The target was trigger factor from Paracoccaceae, possibly a single domain of it: MPELADFEGAWRIERIVRNAIGEDATFAGAARFVREGDVLRLTEAGQMRIGAQSFHAERQYLWQQDGGLIRLNFDDGRFFHAFDPAAPAPQAHHDCAPDLYRVGYDFSHWPDWRAEWHVTGPRKDYRMCSSYFRDAA

The starting binder was a nanobody, numbered here straight along its chain: QVQLVESGGALVQPGGSLRLSCAASGFSVKNQTVRWYRQAPGKEREWVAGMDDLGGEKSYEDSVKGRFTISRDDARNTVYLQMNSLKPEDTAVYYCNVEADRDYWGQGTQVTVSS

The predicted pose of the binder on its target:
């Protein structure tokens, strides 16, 4: 099982969105966890493809230890979710009424790992799988 | 009474900065996908920047990447576009769009970049 410090460094990301209501999407890019005191700042950036269109996309989260949990905040400090990295199949959710964001993590092939989201709501029904691969550098 | 109102457009010299605002009334921007578009004279409206409903993911058209930043202030019910290192080709009417119970559009704010 990984500890917070084990995420530090560079990662390659592949992401696939399968959408029941709207368009599918793909994303390919890089992630970096950088230590800022007690927090790891995760920065993800790359190219997102939706149909024939391509865009630069980026996001940031703040990861930190919170007791036995890893806690994620958005870069503006709002709480996102927390998960137990020691659980066999770590799960969490984020309630953002009227939408529900559920996530499962898979660390069984560490250092490769995955996060799979299932997002449901009145105008949403999609699954997003993000796969992270450790960079050699 | 449902509306989006853009503001902050101005005449600015190349290399300058502007911050556009898009204030919503009658509905909430919280948890909604938000986007900025622009339309230059004689051209079709083009997508410029977007932010997903959680506010965690931001997307940019290649010509503005690294210069423009989209943000959202849920407490003020307002979307922003910070525009730095402005170029003459950024001259356009800028529109905000919010995907809520339906698509809402503002009436636009003019940005002119000229020496």
């Amino acid at each position: 099982m990984p500890e917070l410090a084990d995420f530090e460094g560079a990662w390659r990301i592949e992401r696939i969105v399968r959408n029941a209501i709207g368009e599918d999407a793909t994303f390919a890019g890089a992630a970096r966890f950088v230590r800022e005191g007690d927090v790891l700042r995760l920065t993800e950036a790359g190219q997102m493809r939706i149909g024939a269109q391509s865009f630069h996309a980026e996001r940031q989260y703040l990861w930190q230890q919170d007791g036995g949990l890893i806690r994620l905040n958005f870069d503006d400090g709002r709480f996102f979710h927390a998960f137990d990295p020691a659980a066999p199949a770590p799960q969490a959710h984020h309630d953002c009424a009227p939408d529900l964001y559920r996530v499962g993590y898979d660390f069984s092939h560490w250092p490769d790992w995955r996060a799979e989201w299932h997002v449901t709501g009145p105008r949403k029904d999609y699954r997003m799988c993000s796969s992270y691969f450790r960079d050699a550098a | 009474q449902v509306q989006l109102v853009e503001s902050g457009g101005a005449l600015v010299q190349p290399g300058g900065s502007l911050r556009l605002s898009c204030a919503a009334s009658g509905f909430s921007v919280k948890n909604q996908t938000v986007r900025w578009y622009r339309q230059a004279p004689g051209k079709e409206r083009e997508w410029v920047a977007g932010m997903d409903d959680l506010g965690g993911e931001k997307s940019y058209e290649d010509s503005v990447k690294g210069r423009f930043t989209i943000s959202r202030d849920d407490a003020r019910n307002t979307v922003y576009l910070q525009m730095n290192s402005l170029k003459p080709e950024d001259t356009a009417v800028y529109y905000c769009n919010v995907e809520a119970d339906r698509d809402y559009w503002g009436q636009g704010t003019q940005v002119t970049v000229s020496s």

Every structure and binding effect described here was computed, not measured.

For the first round, G56L/K58R/D101S, the model expected binding to hold about level. In the binder's CDR2 loop, G56 had only grazed the target, whereas leucine settled against target R59, Y61, F74 and F80. Binder R58 kept the lysine's backbone hydrogen bond to target E58, and position 101 still just brushed target R123. Elsewhere, binder E57 gained a salt bridge to target R59, while binder L54 lost a backbone hydrogen bond to target R78. The starting design remained the template, the running best on which edits were made.

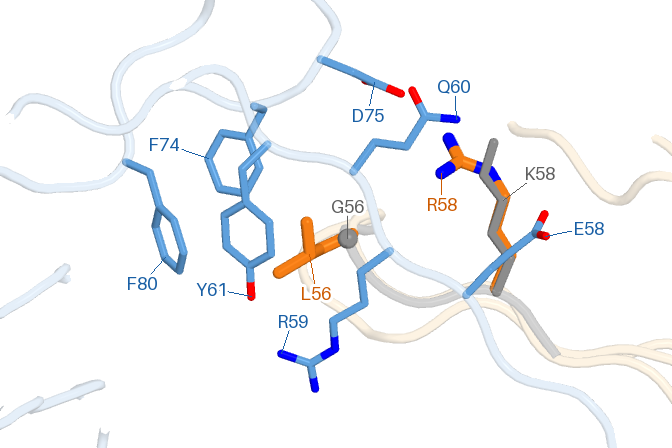
G56L/K58R near target E58, R59, Y61, F74 and F80, with old side chains in gray, new ones in orange and target residues in blue. Each close-up shows one of several predicted models, with close polar atoms joined by dashes; the discussion ignores those that don't recur across predictions.

With K58Y/A100F in place in round 2, the binder was predicted to bind far worse. The original residues had made backbone hydrogen bonds to target E58 and R123, respectively. The variant could not be placed reliably, leaving the cause unclear, and it was dropped.

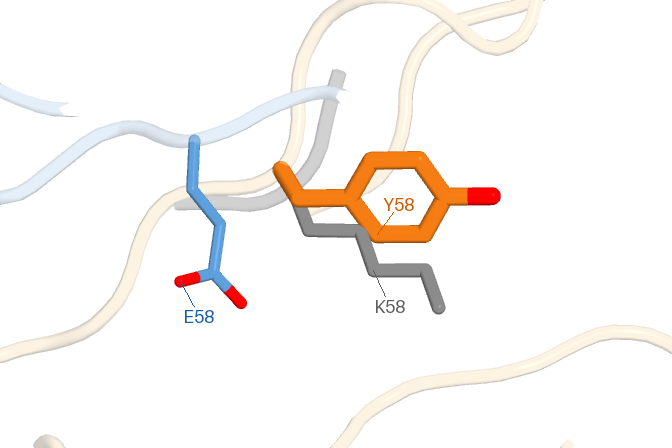
K58Y beside target E58, with the variant laid onto the template's pose.

When S28T/G56L was applied in round 3, binding was predicted to strengthen. Binder position 28 had no lasting contact before or after. L56 again rested against target R59, Y61 and F74, a largely aromatic patch suited to a hydrophobic side chain. Binder E57 gained salt bridges to target R15 and R59, though the bond to target R78 was lost again. The leucine plausibly helped, but round 1 had included it without a gain. Both edits entered the template.

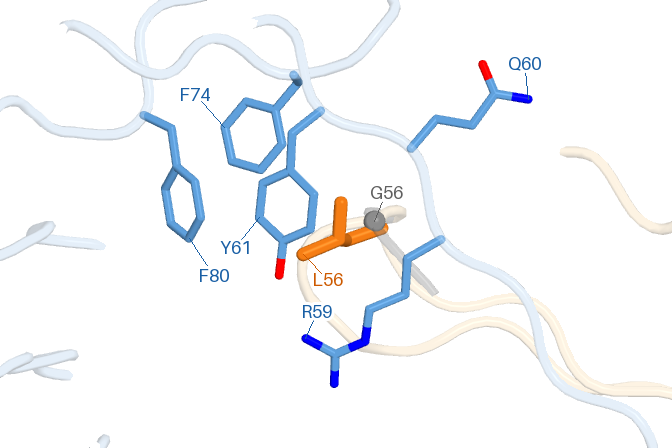
G56L among target R59, Y61, F74 and F80.

For L56F/D101Q, in round 4, the model expected binding to fall sharply. Phenylalanine reached the same target residues as leucine, and binder Q101 added a backbone hydrogen bond to target R123. However, binder E57 lost touch with target R15 and A57, so the larger ring may have disturbed its neighbor. Neither edit was kept.

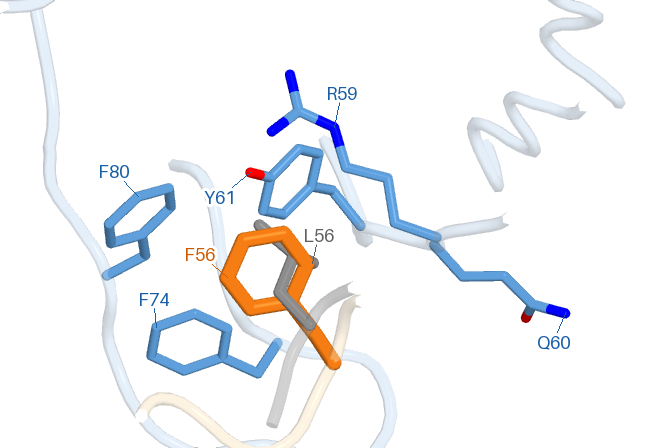
L56F among target R59, Y61, F74 and F80.

With K58Y/A100Q in round 5, predicted binding was much poorer. Tyrosine preserved the backbone bond to target E58 but removed a positive charge from an acidic neighborhood. Binder Q100 leaned against target R123 without alanine's backbone hydrogen bond. Either change could have mattered, and the template stood.

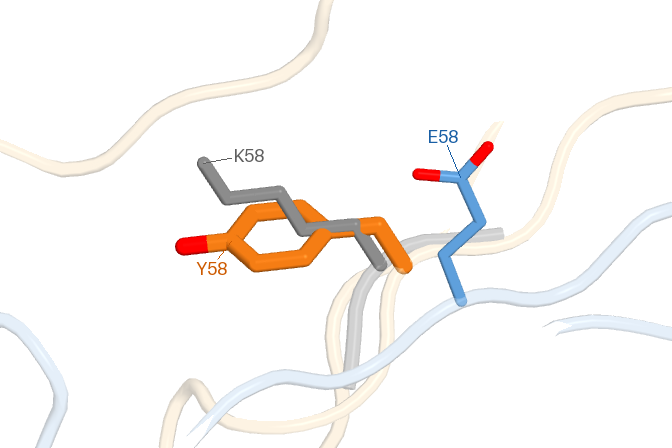
K58Y beside target E58.

When Q32K/K58R was applied in round 6, the modelled binding improved. Binder position 32 stayed off the interface. R58 kept the backbone bond to target E58 and added a salt bridge to target D75, a possible source of the gain. Other contacts shifted too: binder L54 recovered its bond to target R78 and binder S59 met target F55, while contacts with target I50 and R15 disappeared. Both edits were carried forward.

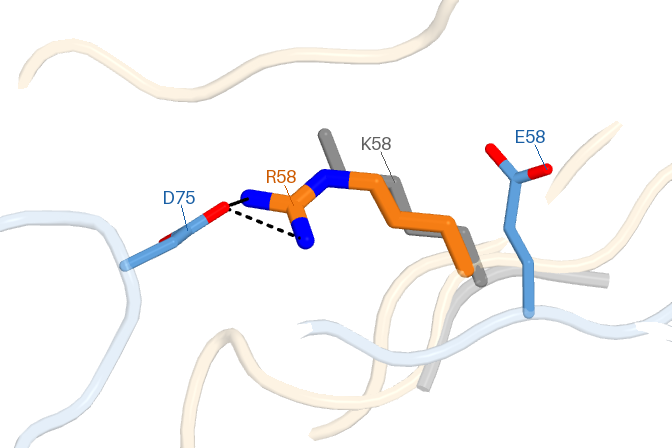
K58R with target E58 and D75.

For the reversions T28S/R58K, in round 7, the model expected little change in binding. Binder position 28 remained out of contact, and K58 kept the backbone bond but lacked the bridge to target D75. That suggested the bridge alone was not decisive. The template retained T28 and R58.

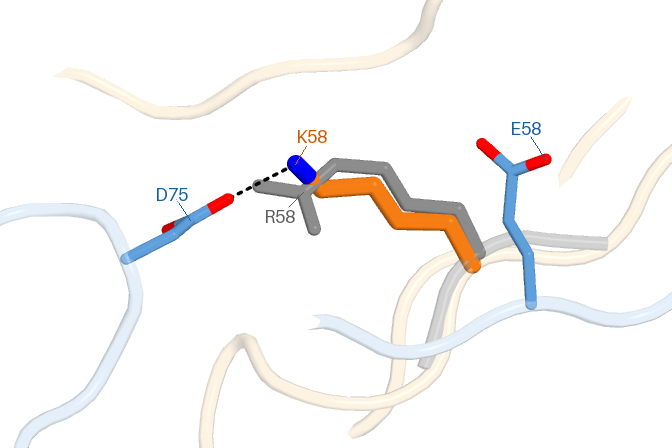
R58K with target E58 and D75.

With N31I/E57Y in round 8, the binder was expected to bind far less well. Its N31 had touched target C96, and its E57 had lain against target A57 while pairing with target R59. Tyrosine could not supply that salt bridge, a plausible cost, but no dependable pose emerged to check it. The pair was discarded.

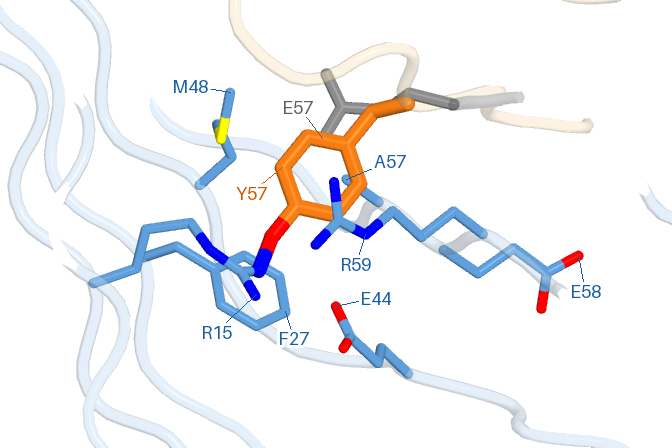
E57Y near target R15, A57, E58 and R59.

When D53G/R58W/S59A was applied in round 9, binding was predicted to weaken greatly. Glycine gave up the salt bridge to target K124, tryptophan the bridge to target D75, and alanine the contact with target F55. Binder E99 also lost a bridge to target R123. New contacts from binder W58 and W47 apparently could not compensate, and the template was unchanged.

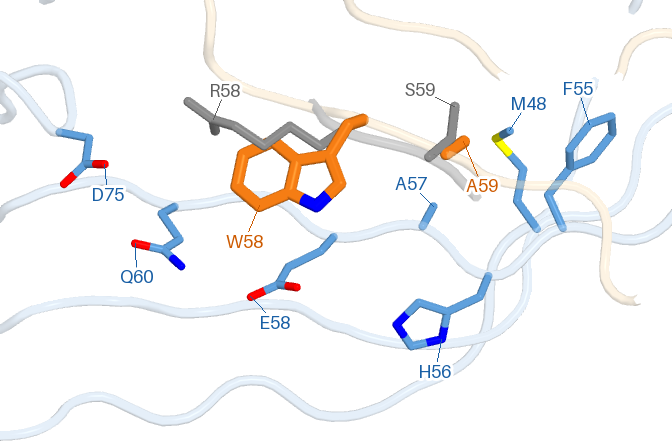
R58W/S59A near target F55, A57, E58 and D75.

For G55L/L56M, in round 10, the model expected a steep fall in binding. Binder G55 had made no steady contact, while leucine there nestled among target F80, Y101, W117, Y126 and M128. But binder M56 left the patch that L56 had occupied, and binder E57 lost its bridge to target R59. The added bulk may have pushed the loop out of its preferred position. Both edits were set aside.

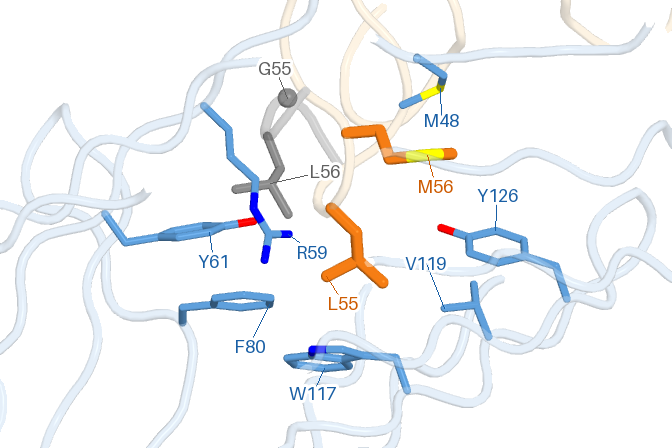
G55L/L56M near target R59, Y61, F80, W117 and Y126, with the old binder laid onto the new pose.

With N31L/L56K in round 11, computed binding was far worse, so the template stayed. The variant had no trustworthy pose. A charged lysine was probably a poor replacement for leucine beside target R59 and the aromatic rings, though the other edit could also have upset the contact with target C96.

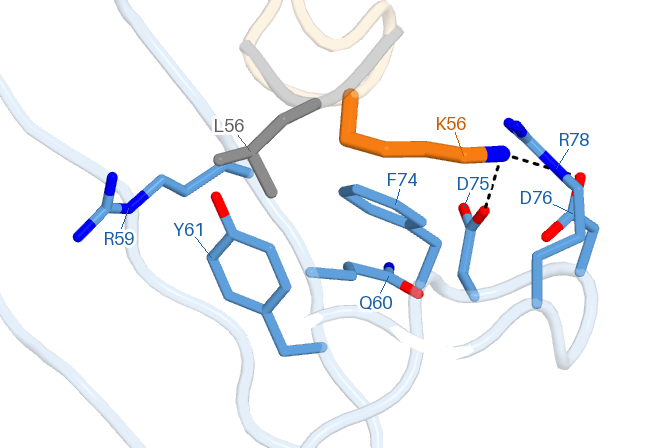
L56K near target R59, Y61, F74 and D75.

When L56F/S59N was applied in round 12, the predicted grip on the target weakened greatly. Binder L56 had occupied the aromatic patch, and binder S59 had sat against target F55 and A57. Larger side chains may have crowded both sites, but the placement was too uncertain to tell. Neither was adopted.

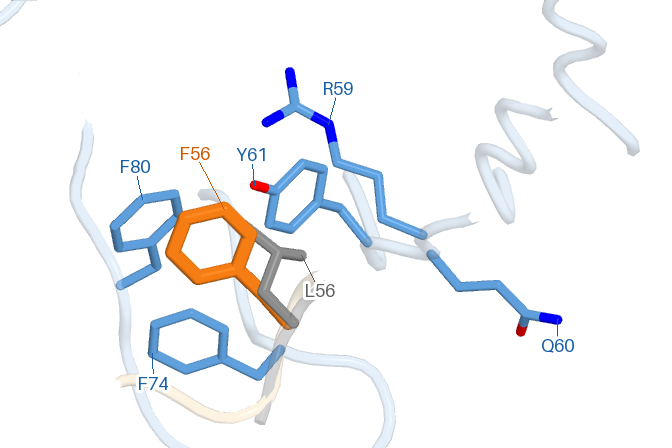
L56F near target R59, Y61, F74 and F80.

For G55N/L56Y/R58Y, in round 13, the model expected binding to drop heavily. The binder lost a flexible glycine, the leucine in the aromatic patch and the charge facing target D75 all at once. Their effects could not be separated, no reliable pose was found, and the template held.

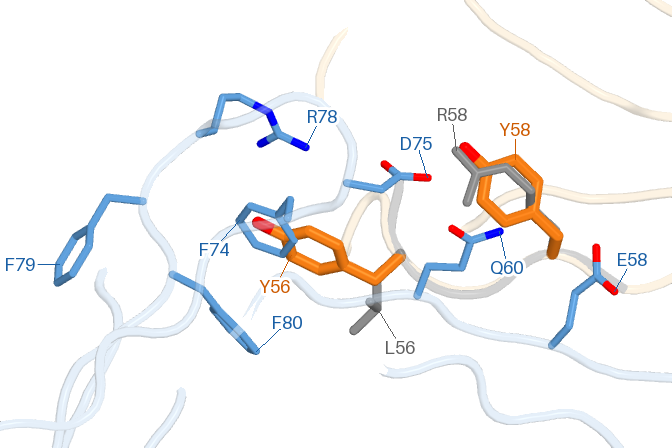
L56Y/R58Y near target E58, F74, D75 and F80, with the variant laid onto the template's pose.

With K32H/R102K in round 14, the binder was predicted to bind much more weakly. Neither original residue had steadily touched the target. Binder H32 still did not, and binder K102 only skimmed target R123. The contacts did not explain the loss, and the edits were dropped.

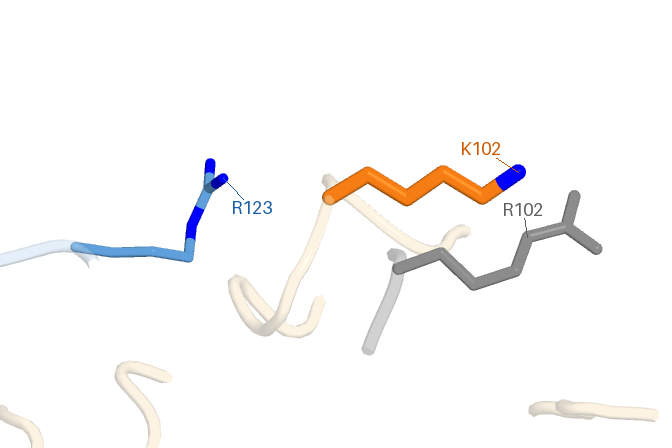
R102K beside target R123.

When G55Y/E99Y was applied in round 15, modelled binding weakened severely. Binder E99 had formed a salt bridge with target R123 that tyrosine could not replace, and a ring at position 55 may have strained the loop. Both explanations remained guesses without a credible pose. The template was kept.

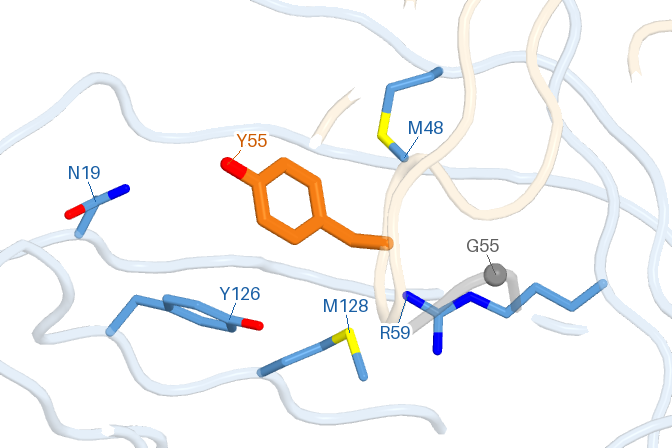
G55Y near target M48, R59, Y126 and M128, with the variant laid onto the template's pose.

For T33A/L54I/L56I, in round 16, the model expected a large fall in binding. Binder position 33 stayed out of contact, and both isoleucines met the same hydrophobic partners as the leucines, although I54 lacked the backbone bond to target R78. Branching closer to the backbone may have suited this loop poorly. None of the edits was retained.

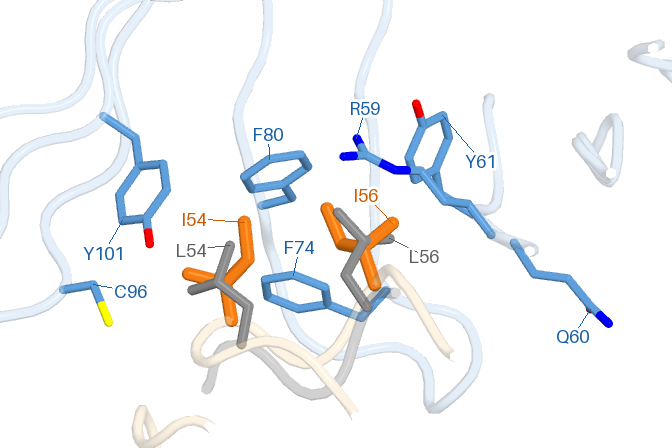
L54I/L56I among target Y61, F74, F80, C96 and Y101.

With T33P/R58K/D103Q in round 17, the binder was predicted to bind better. This time K58 kept both the backbone bond to target E58 and the bridge to target D75. Binder positions 33 and 103 had no steady contacts before or after, so the interface offered no clear explanation, though proline may have stiffened CDR1. All three edits were kept.

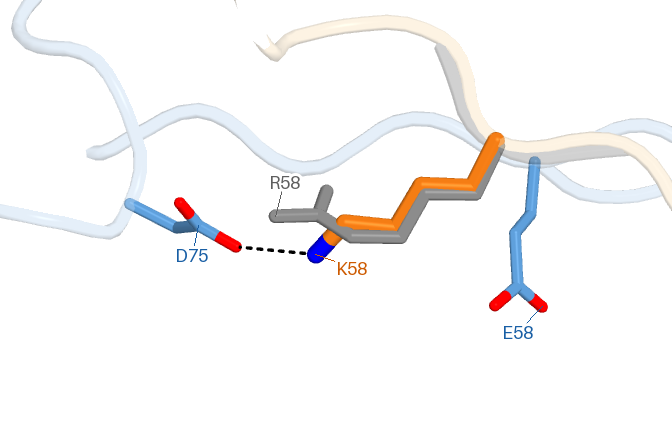
R58K alongside target E58 and D75.

That design was the overall best, with a confidently modelled interface and far better predicted binding than the start. It carried S28T/Q32K/T33P/G56L/D103Q: QVQLVESGGALVQPGGSLRLSCAASGFTVKNKPVRWYRQAPGKEREWVAGMDDLGLEKSYEDSVKGRFTISRDDARNTVYLQMNSLKPEDTAVYYCNVEADRQYWGQGTQVTVSS

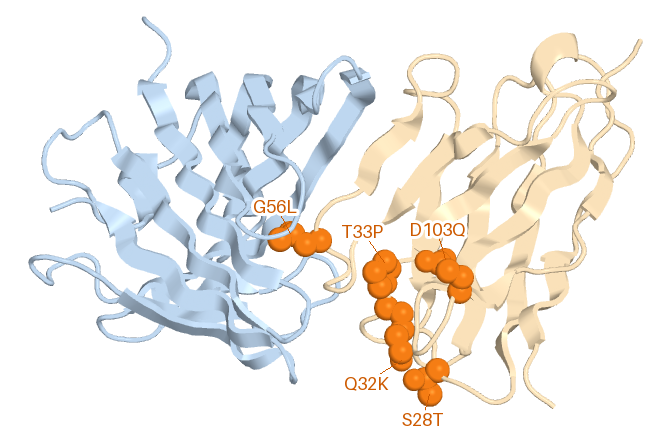
The final complex, with the target in pale blue, the binder in pale orange and side chains that differ from the start as orange spheres.

The predictions favored an interface carried by CDR2. At its center were leucines at binder positions 54 and 56, the first against target F74, C96 and Y101, the second against target R59, Y61, F74 and F80. Complementary charges surrounded them: binder D53 facing target K124, binder E57 facing target R59, and lysine or arginine at binder position 58 facing target D75. The backbones of binder residues 58 and 60 paired with the target strand at E58 and H56. The binder's small S59 and aromatic W47 lay against target F55, while its N31 and K65 touched target C96 and H56.

The predictions disfavored variants that replaced binder G55, swapped L56 for an aromatic residue, lysine, methionine or isoleucine, put an aromatic ring at 58, enlarged A100, or removed the acids at 53, 57 or 99. Each of those edits came with others, so they are warnings about combinations, strongest at positions 55, 56 and 58, where the pattern recurred most often.